Substitutions in a nanobody against an archaeal DNA-binding domain

The target is an archaeal methylated-DNA-[protein]-cysteine S-methyltransferase DNA binding domain-containing protein, possibly just one domain of it.

Target sequence: MGKQKEARQNRLIREIYNFVCVNPGVGSAAIYGYLAADLKMRNQGLSARKIGFFIPRYCKKYIRIEKRSEGRMYFPIESLDNKIEDV

Starting nanobody, numbered sequentially along the chain: QVQLAESGGGLVQPGGSLRLSCSASGGFSRIALVGWYRQAPGKQRELVASIFLRLSDRTNYADSVKGRFTISRDNVEKRVYLEMNNLKPEDTAVYYCNAKFGNTEYWGQGTQVTVSS

Co-folded model of the target and the binder:
Amino acid sequence: MGKQKEARQNRLIREIYNFVCVNPGVGSAAIYGYLAADLKMRNQGLSARKIGFFIPRYCKKYIRIEKRSEGRMYFPIESLDNKIEDV
Amino acid sequence: QVQLAESGGGLVQPGGSLRLSCSASGGFSRIALVGWYRQAPGKQRELVASIFLRLSDRTNYADSVKGRFTISRDNVEKRVYLEMNNLKPEDTAVYYCNAKFGNTEYWGQGTQVTVSS
């Protein structure tokens, strides 16, 4: 039970991080659009708002957050230098 | 700056196989996404396959190559490969390695793949 939830959470972290790595400075709406293009994820209750809550809670290790007048913008933390282990 | 070098192209008969290789000067430590693109004469350059190098080896493929091509990486040799099986004449193109992280993007010079009987 805990391992299955952790695996799904880790997969979501990876998908968000990978998208931000090649699309720096995007907001949660763009991230949601990317994730929703996967048919298996479109009906899982995700939304731009839920992604906005998820990133600061689970992705702070990998994603830097900049607050702007139109909302939050997300950037990869480059100091990791591919030392991120497989999860 | 990162320099990309492709190898493994050549002439092959239909149904044959080739393995393309991409290396990067200094390795891929500051790269998050590697893609193979191809361009046939008179056509636009198109993505063939891509692999994310951070947190996981998530891959993506063009529909025209699914089940025939496999992208992979080798952390020991510091290379990204494109294994091409069951090659068809329509796979004939110059194949390019592309590497991305953030606002940084690099292209190789390309390697010719020709599938002809």
């Amino acid at each position: 039970m805990g391992k299955q939830k952790e695996a799904r959470q880790n997969r979501l972290i990876r998908e968000i991080y990978n998208f931000v790595c090649v699309n720096p400075g995007v907001g949660s709406a763009a991230i949601y659009g990317y994730l929703a293009a996967d048919l298996k994820m479109r009906n899982q209750g995700l939304s731009a708002r839920k992604i906005g809550f998820f990133i600061p809670r689970y992705c702070k290790k990998y994603i830097r957050i900049e607050k702007r007048s139109e909302g939050r913008m997300y950037f990869p933390i480059e100091s990791l230098d591919n030392k991120i282990e497989d999860v | 700056q990162v320099q990309l070098a492709e190898s493994g192209g050549g002439l092959v008969q239909p149904g044959g196989s080739l393995r393309l290789s991409c290396s990067a000067s200094g390795g891929f430590s500051r790269i998050a996404l590697v893609g193979w693109y191809r361009q046939a004469p008179g056509k636009q350059r198109e993505l063939v396959a891509s692999i994310f190098l951070r947190l996981s080896d998530r891959t993506n493929y063009a529909d025209s190559v699914k089940g025939r091509f496999t992208i992979s990486r080798d952390n020991v040799e510091k290379r990204v490969y494109l294994e091409m099986n069951n090659l068809k004449p329509e796979d004939t193109a110059v194949y390019y390695c592309n590497a991305k992280f953030g606002n940084t993007e690099y292209w190789g010079q390309g390697t010719q793949v020709t599938v002809s009987s």

All structures and outcomes here come from computer prediction, and none has been measured.

1. What does Leu55Glu do in the nanobody's CDR2 loop? Leu55 rests against the target's Arg14, Tyr17 and Tyr62. Predicted binding is far weaker than for the starting design, which is kept. No reliable pose emerges, probably because a charged carboxylate is costly to bury between aromatic rings, even with an arginine nearby.

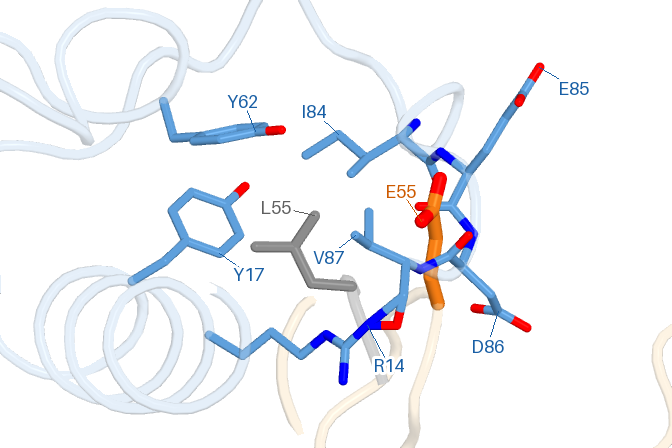
Leu55Glu, overlaid on the earlier pose near Arg14, Tyr17 and Tyr62, with the old side chain gray, the new one orange and target residues blue. Here and below, any dashes link polar atoms that lie close in one sampled model; only those that persist from model to model count as bonds in the text.

2. What happens with Phe52Pro, also in CDR2? Phe52 lies against Asn18 and Val22 on a target helix. The variant scores far below the starting design and is dropped. Its placement is uncertain; proline removes the broad ring and may also distort the backbone.

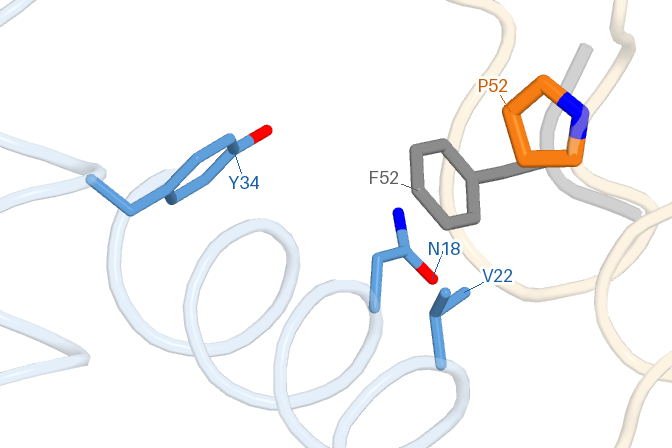
Phe52Pro beside target Asn18 and Val22.

3. How do Ala32Leu in CDR1 and Phe101Gln in CDR3 fare together? Both original residues touch the target's Cys21, and Phe101 also meets Pro76 and Glu78. The pair is predicted to be strongly deleterious and is discarded. The complex cannot be modelled with confidence. Leucine may crowd Cys21, or glutamine may cover the nonpolar patch poorly, but the effects cannot be separated.

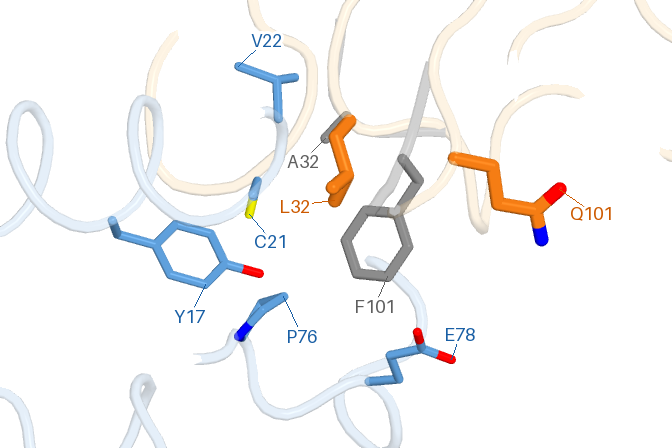
Ala32Leu and Phe101Gln, overlaid on the earlier pose near target Cys21, Pro76 and Glu78.

4. What comes of pairing Leu33Phe in CDR1 with Leu53Ile in CDR2? Leu33 touches the target's Val22, while Leu53 has no consistent partner. Predicted binding is stronger, and both substitutions are carried forward. Phe33 keeps the Val22 contact and the binder's Lys100 joins it, while Ile53 makes no lasting contact. The binder's Arg58 also comes near the like-charged target Arg14. Fuller coverage of Val22 could explain the gain, though neither substitution is tested alone.

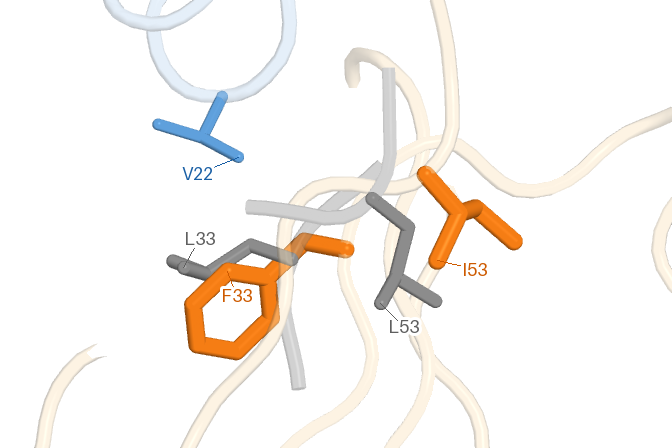
Leu33Phe and Leu53Ile, with target Val22.

5. What is the effect of Arg54Tyr in CDR2? Arg54 both lies against the target's Tyr17 and hydrogen-bonds to it. The variant scores well below the best design so far and is set aside. No dependable pose is found, suggesting that a rigid ring cannot reproduce arginine's flexible reach and hydrogen bonding.

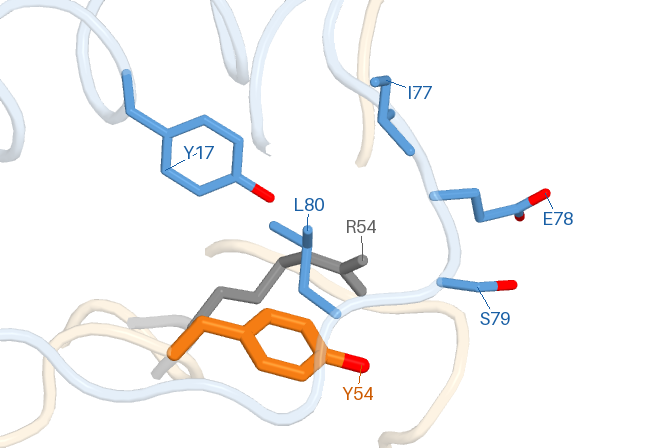
Arg54Tyr, overlaid on the earlier pose near target Tyr17 and Glu78.

6. Does Ser56Ala in CDR2 make a difference? Ser56 only grazes the target's Arg14 and Ile84. The substitution is predicted to be neutral and is not kept. Alanine brushes the same residues plus Val87, so the serine hydroxyl seems to contribute little at this stage.

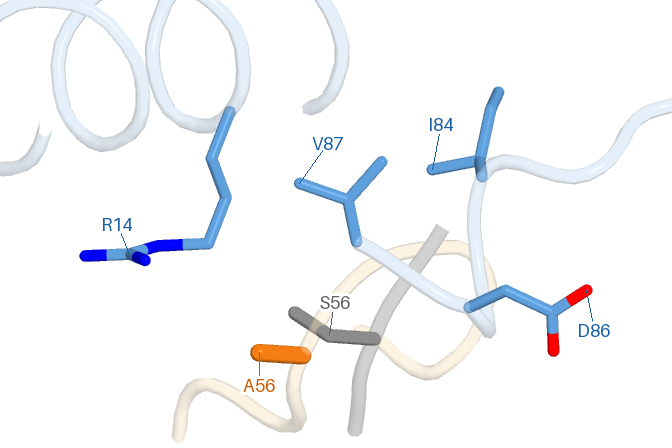
Ser56Ala near target Arg14, Ile84 and Val87.

7. How does Asn103Tyr in CDR3 fare? Asn103 makes only glancing contact with Pro24 in a target loop. This variant scores above the best design so far and replaces it. Tyr103 settles against Pro24 and Phe75, and the binder's Ser56 gains a hydrogen bond to target Arg14. Aromatic rings sit well against proline and phenylalanine, which likely explains the gain.

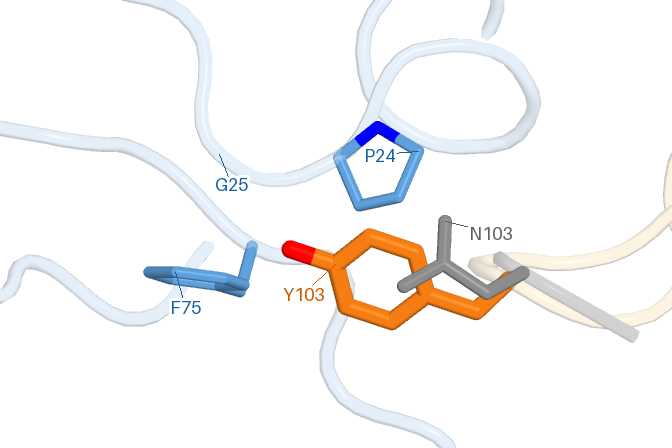
Asn103Tyr with target Pro24 and Phe75.

8. What follows from combining Arg58Lys in CDR2 with Tyr103Val? Arg58 forms salt bridges with the target's Glu15 and Asp38 but lies near its Arg11, while Tyr103 covers Pro24 and Phe75. Predicted binding is weaker, so neither is adopted. Lys58 retains only Glu15, Val103 reaches only Pro24, and the binder's Arg54 loses a hydrogen bond to the backbone of target Glu78. Uncovering Phe75 is a plausible cause, although either substitution could contribute.

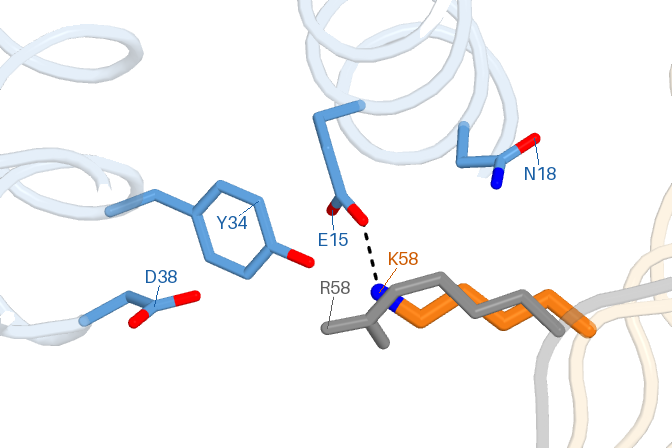
Arg58Lys near target Glu15 and Asp38.

9. What do Ser29Phe in CDR1 and Leu55Ser do together? Ser29 has no stable target contact, whereas Leu55 now touches the target's Arg14, Tyr17, Tyr62 and Ile84. The pair scores far below the best design so far and is dropped. The binding position becomes uncertain. Serine is probably too small and polar to fill leucine's place, but Phe29 may share the blame.

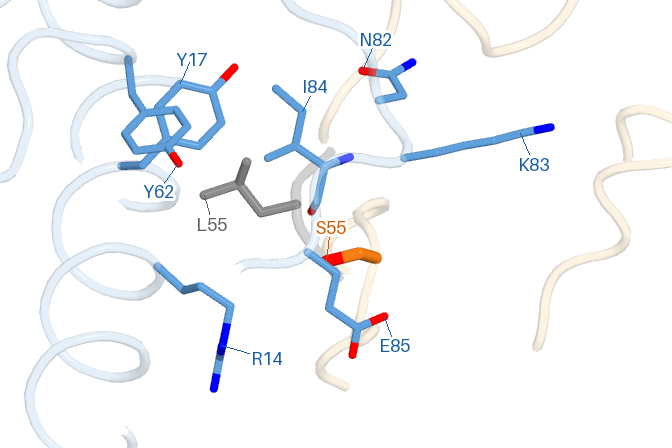
Leu55Ser, overlaid on the earlier pose near target Arg14, Tyr17, Tyr62 and Ile84.

10. What does Gly102Ala do in CDR3? Gly102 makes a backbone-to-backbone hydrogen bond with the target's Cys21. Predicted binding is about the same, and glycine stays. Alanine preserves that bond, which needs no side chain, although the binder's Arg54 loses its bond to the backbone of target Glu78.

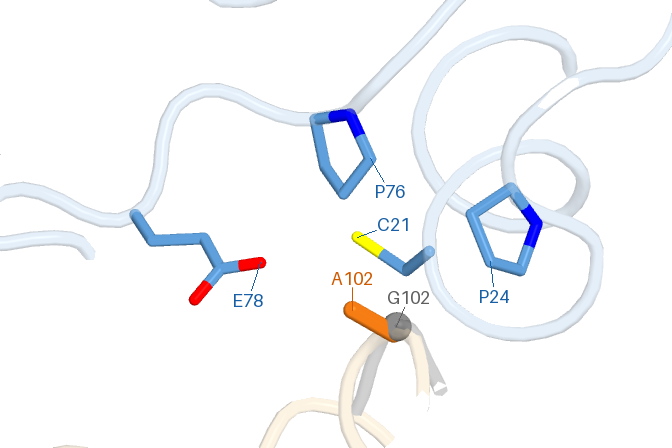
Gly102Ala near target Cys21 and Pro24.

11. How does the design respond to Arg54Trp? Arg54 touches the target's Tyr17 and Leu80 and hydrogen-bonds to Tyr17 and the Glu78 backbone. The substitution is predicted to be highly deleterious and is rejected. As with tyrosine, no trustworthy pose results. Aromatic bulk appears to be a poor substitute for a long, charged hydrogen-bond donor here.

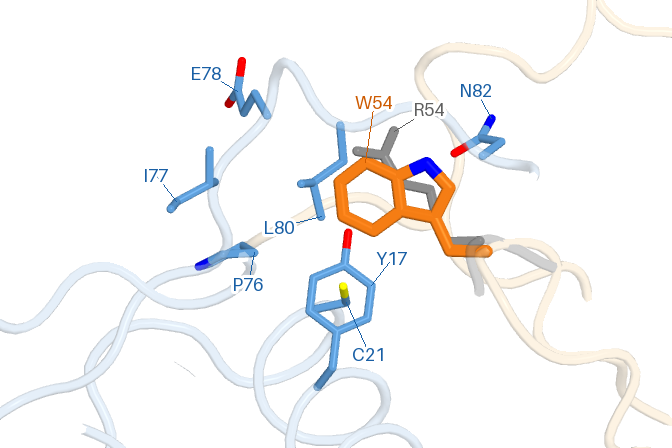
Arg54Trp, overlaid on the earlier pose near target Tyr17, Glu78 and Leu80.

12. What happens with Arg58Thr? Arg58 still pairs with the target's Glu15 and Asp38, close to its Arg11. Predicted binding is stronger, and Thr58 joins the best design so far. Threonine gives up both salt bridges and hydrogen-bonds to target Arg14, which the binder's Leu55 stops touching. A small neutral residue may suit this mixed-charge surface by avoiding repulsion from the target's arginines.

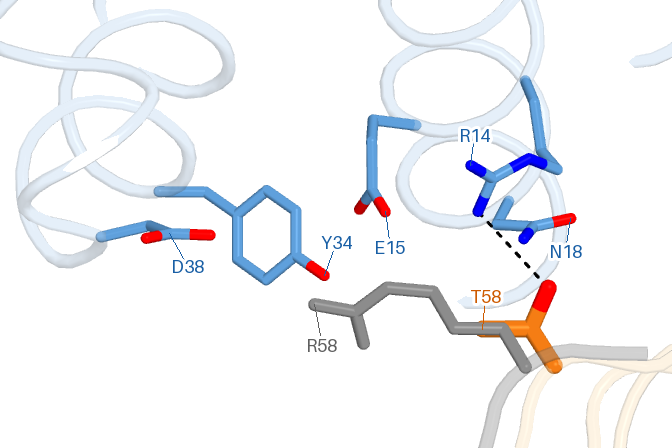
Arg58Thr near target Arg14, Glu15 and Asp38.

13. What is the effect of Thr104Arg in CDR3? Thr104 has no regular contact with the target. The variant scores about level with the best design so far and is not retained. Arg104 forms a salt bridge with target Glu78, the binder's Leu55 regains target Arg14, and framework Arg73 is no longer near the target's Lys83. These apparently favorable contacts do not explain the flat result.

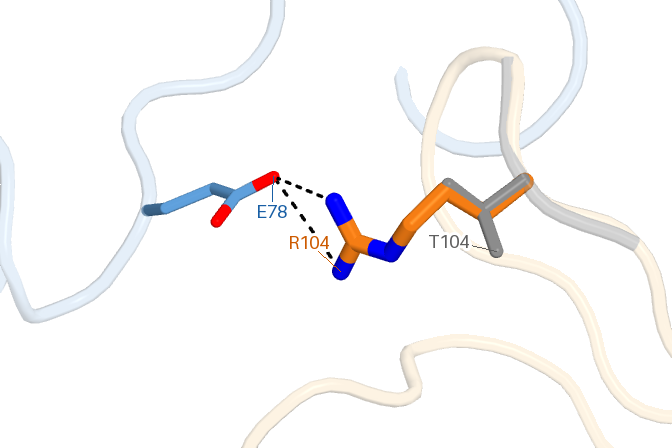
Thr104Arg with target Glu78.

14. How does Leu55Tyr fare? Leu55 here contacts the target's Tyr17, Tyr62, Leu80 and Ile84, with a backbone hydrogen bond to Ile84. Predicted binding is much weaker, so leucine remains. The variant has no convincing pose; tyrosine may be too long and flat for the space.

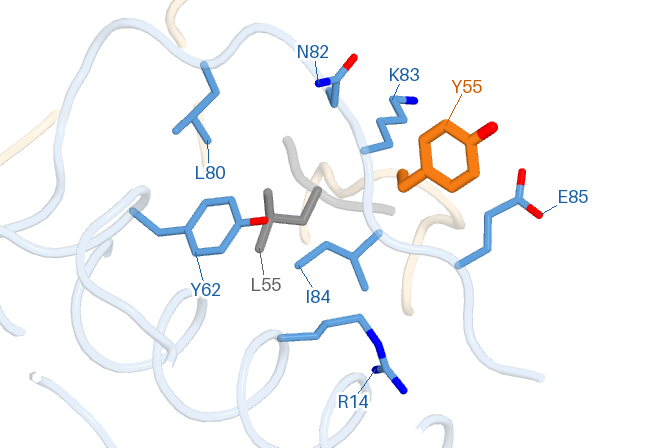
Leu55Tyr, overlaid on the earlier pose near target Tyr62, Leu80 and Ile84.

15. What does Gly102Ala do now that Thr58 is present? Gly102 still bonds to the backbone of target Cys21. The substitution is again predicted to be neutral and is left out. Alanine keeps the bond and adds contact with target Pro24, so a methyl group seems to fit without adding much.

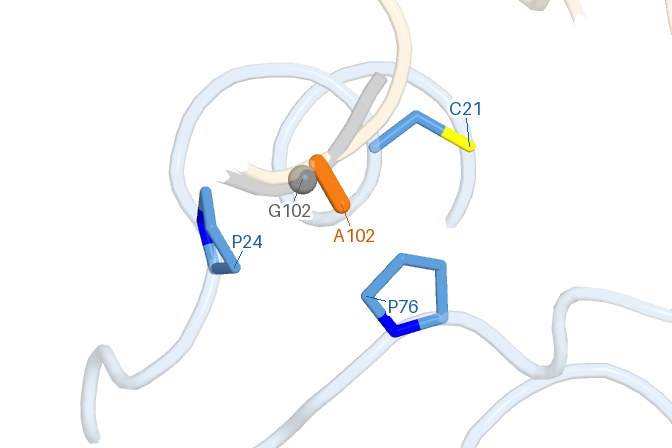
Gly102Ala beside target Cys21, Pro24 and Pro76.

16. What comes of Ser56Arg? Ser56 is only lightly in touch with the target's Arg14 and Ile84. The substitution is predicted to be beneficial and is carried forward. Arg56 lies along target Arg14 and makes a backbone-to-backbone hydrogen bond with Val87, while the binder's Leu55 gains contacts with both. Since alanine changed little, the long side chain probably adds enough packing to outweigh the like charges.

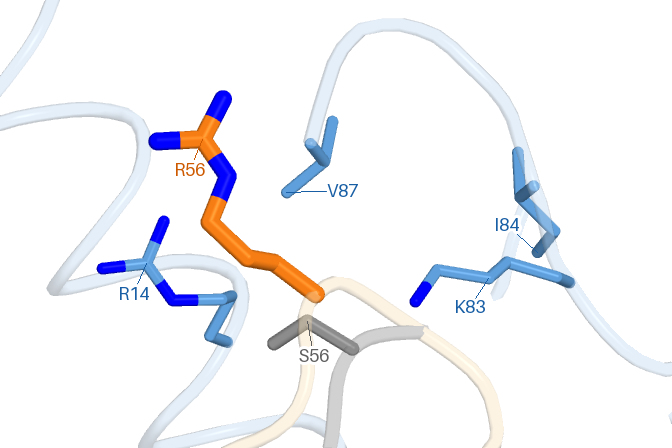
Ser56Arg near target Arg14 and Val87.

17. How do Leu55Val and Gly102Asp fare together? Leu55 now meets the target's Arg14, Tyr17, Tyr62 and Val87, and Gly102 bonds to the Cys21 backbone. The pair scores far below the best design so far and is discarded. No secure pose is predicted. Valine may be too short, or aspartate may put charge against a nonpolar patch; the trial cannot tell which.

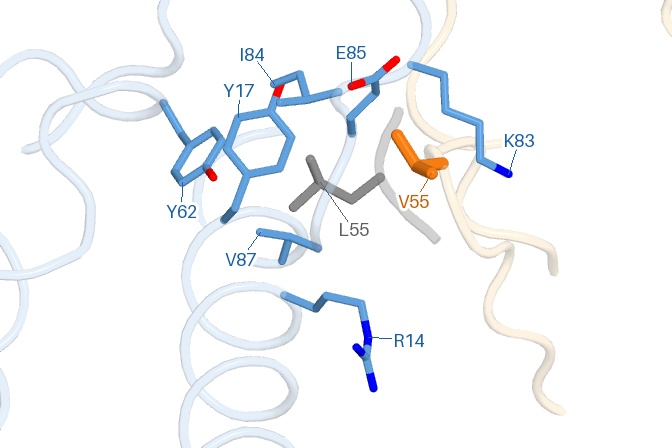
Leu55Val, overlaid on the earlier pose near target Arg14, Tyr17, Tyr62 and Val87.

18. What does Phe52Leu do? Phe52 still covers the target's Asn18 and Val22. Predicted binding is far weaker, and phenylalanine stays. As with proline, the nanobody cannot be placed reliably, which suggests that the ring's size and shape matter beyond simple hydrophobicity.

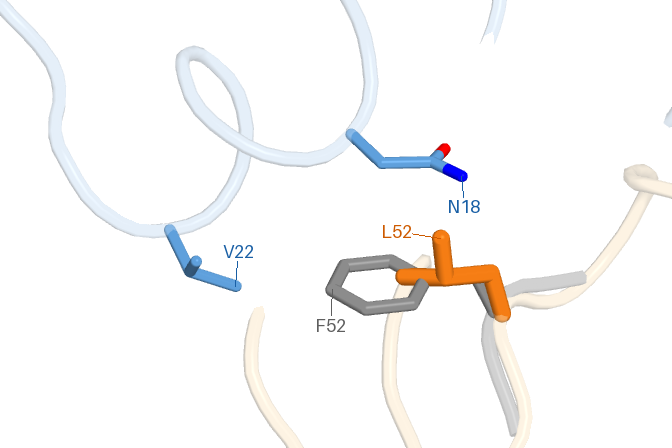
Phe52Leu, overlaid on the earlier pose near target Asn18 and Val22.

The best design overall comes from trial 16 and carries Leu33Phe, Leu53Ile, Ser56Arg, Arg58Thr and Asn103Tyr. It scores far above the starting design, and its interface is predicted with confidence.

Final sequence: QVQLAESGGGLVQPGGSLRLSCSASGGFSRIAFVGWYRQAPGKQRELVASIFIRLRDTTNYADSVKGRFTISRDNVEKRVYLEMNNLKPEDTAVYYCNAKFGYTEYWGQGTQVTVSS

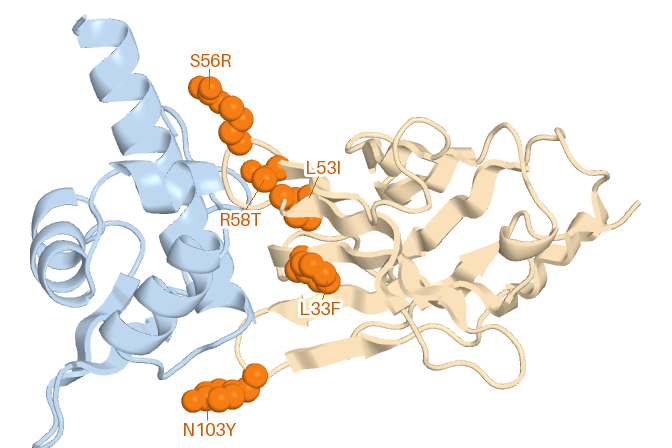
The whole final complex, with the target pale blue, the binder pale orange and the side chains that differ from the start as orange spheres.

What does this target want from a binder? The predictions favor close coverage of the target helix from Arg14 to Val22, chiefly by three CDR2 residues. Position 52 favors phenylalanine over Asn18 and Val22. Position 54 favors arginine, which packs and hydrogen-bonds at Tyr17. Position 55 favors leucine among Arg14, Tyr17, Tyr62 and Val87.

Around this core, the predictions favor binder aromatics on nonpolar patches: Tyr103 on Pro24 and Phe75 and, on evidence from paired substitutions only, Phe33 on Val22 and Phe101 on Cys21 and Pro76. Glycine or alanine at 102 preserves the backbone bond to Cys21. Long arginine is preferred at 56, and small, neutral threonine at 58.

The predictions argue against proline or leucine at 52, aromatics at 54, and glutamate or tyrosine at 55, with less direct evidence against serine and valine there. Salt bridges alone are a poor guide: adding one at 104 leaves predicted binding about the same, and the preferred residue at 58 gives up two.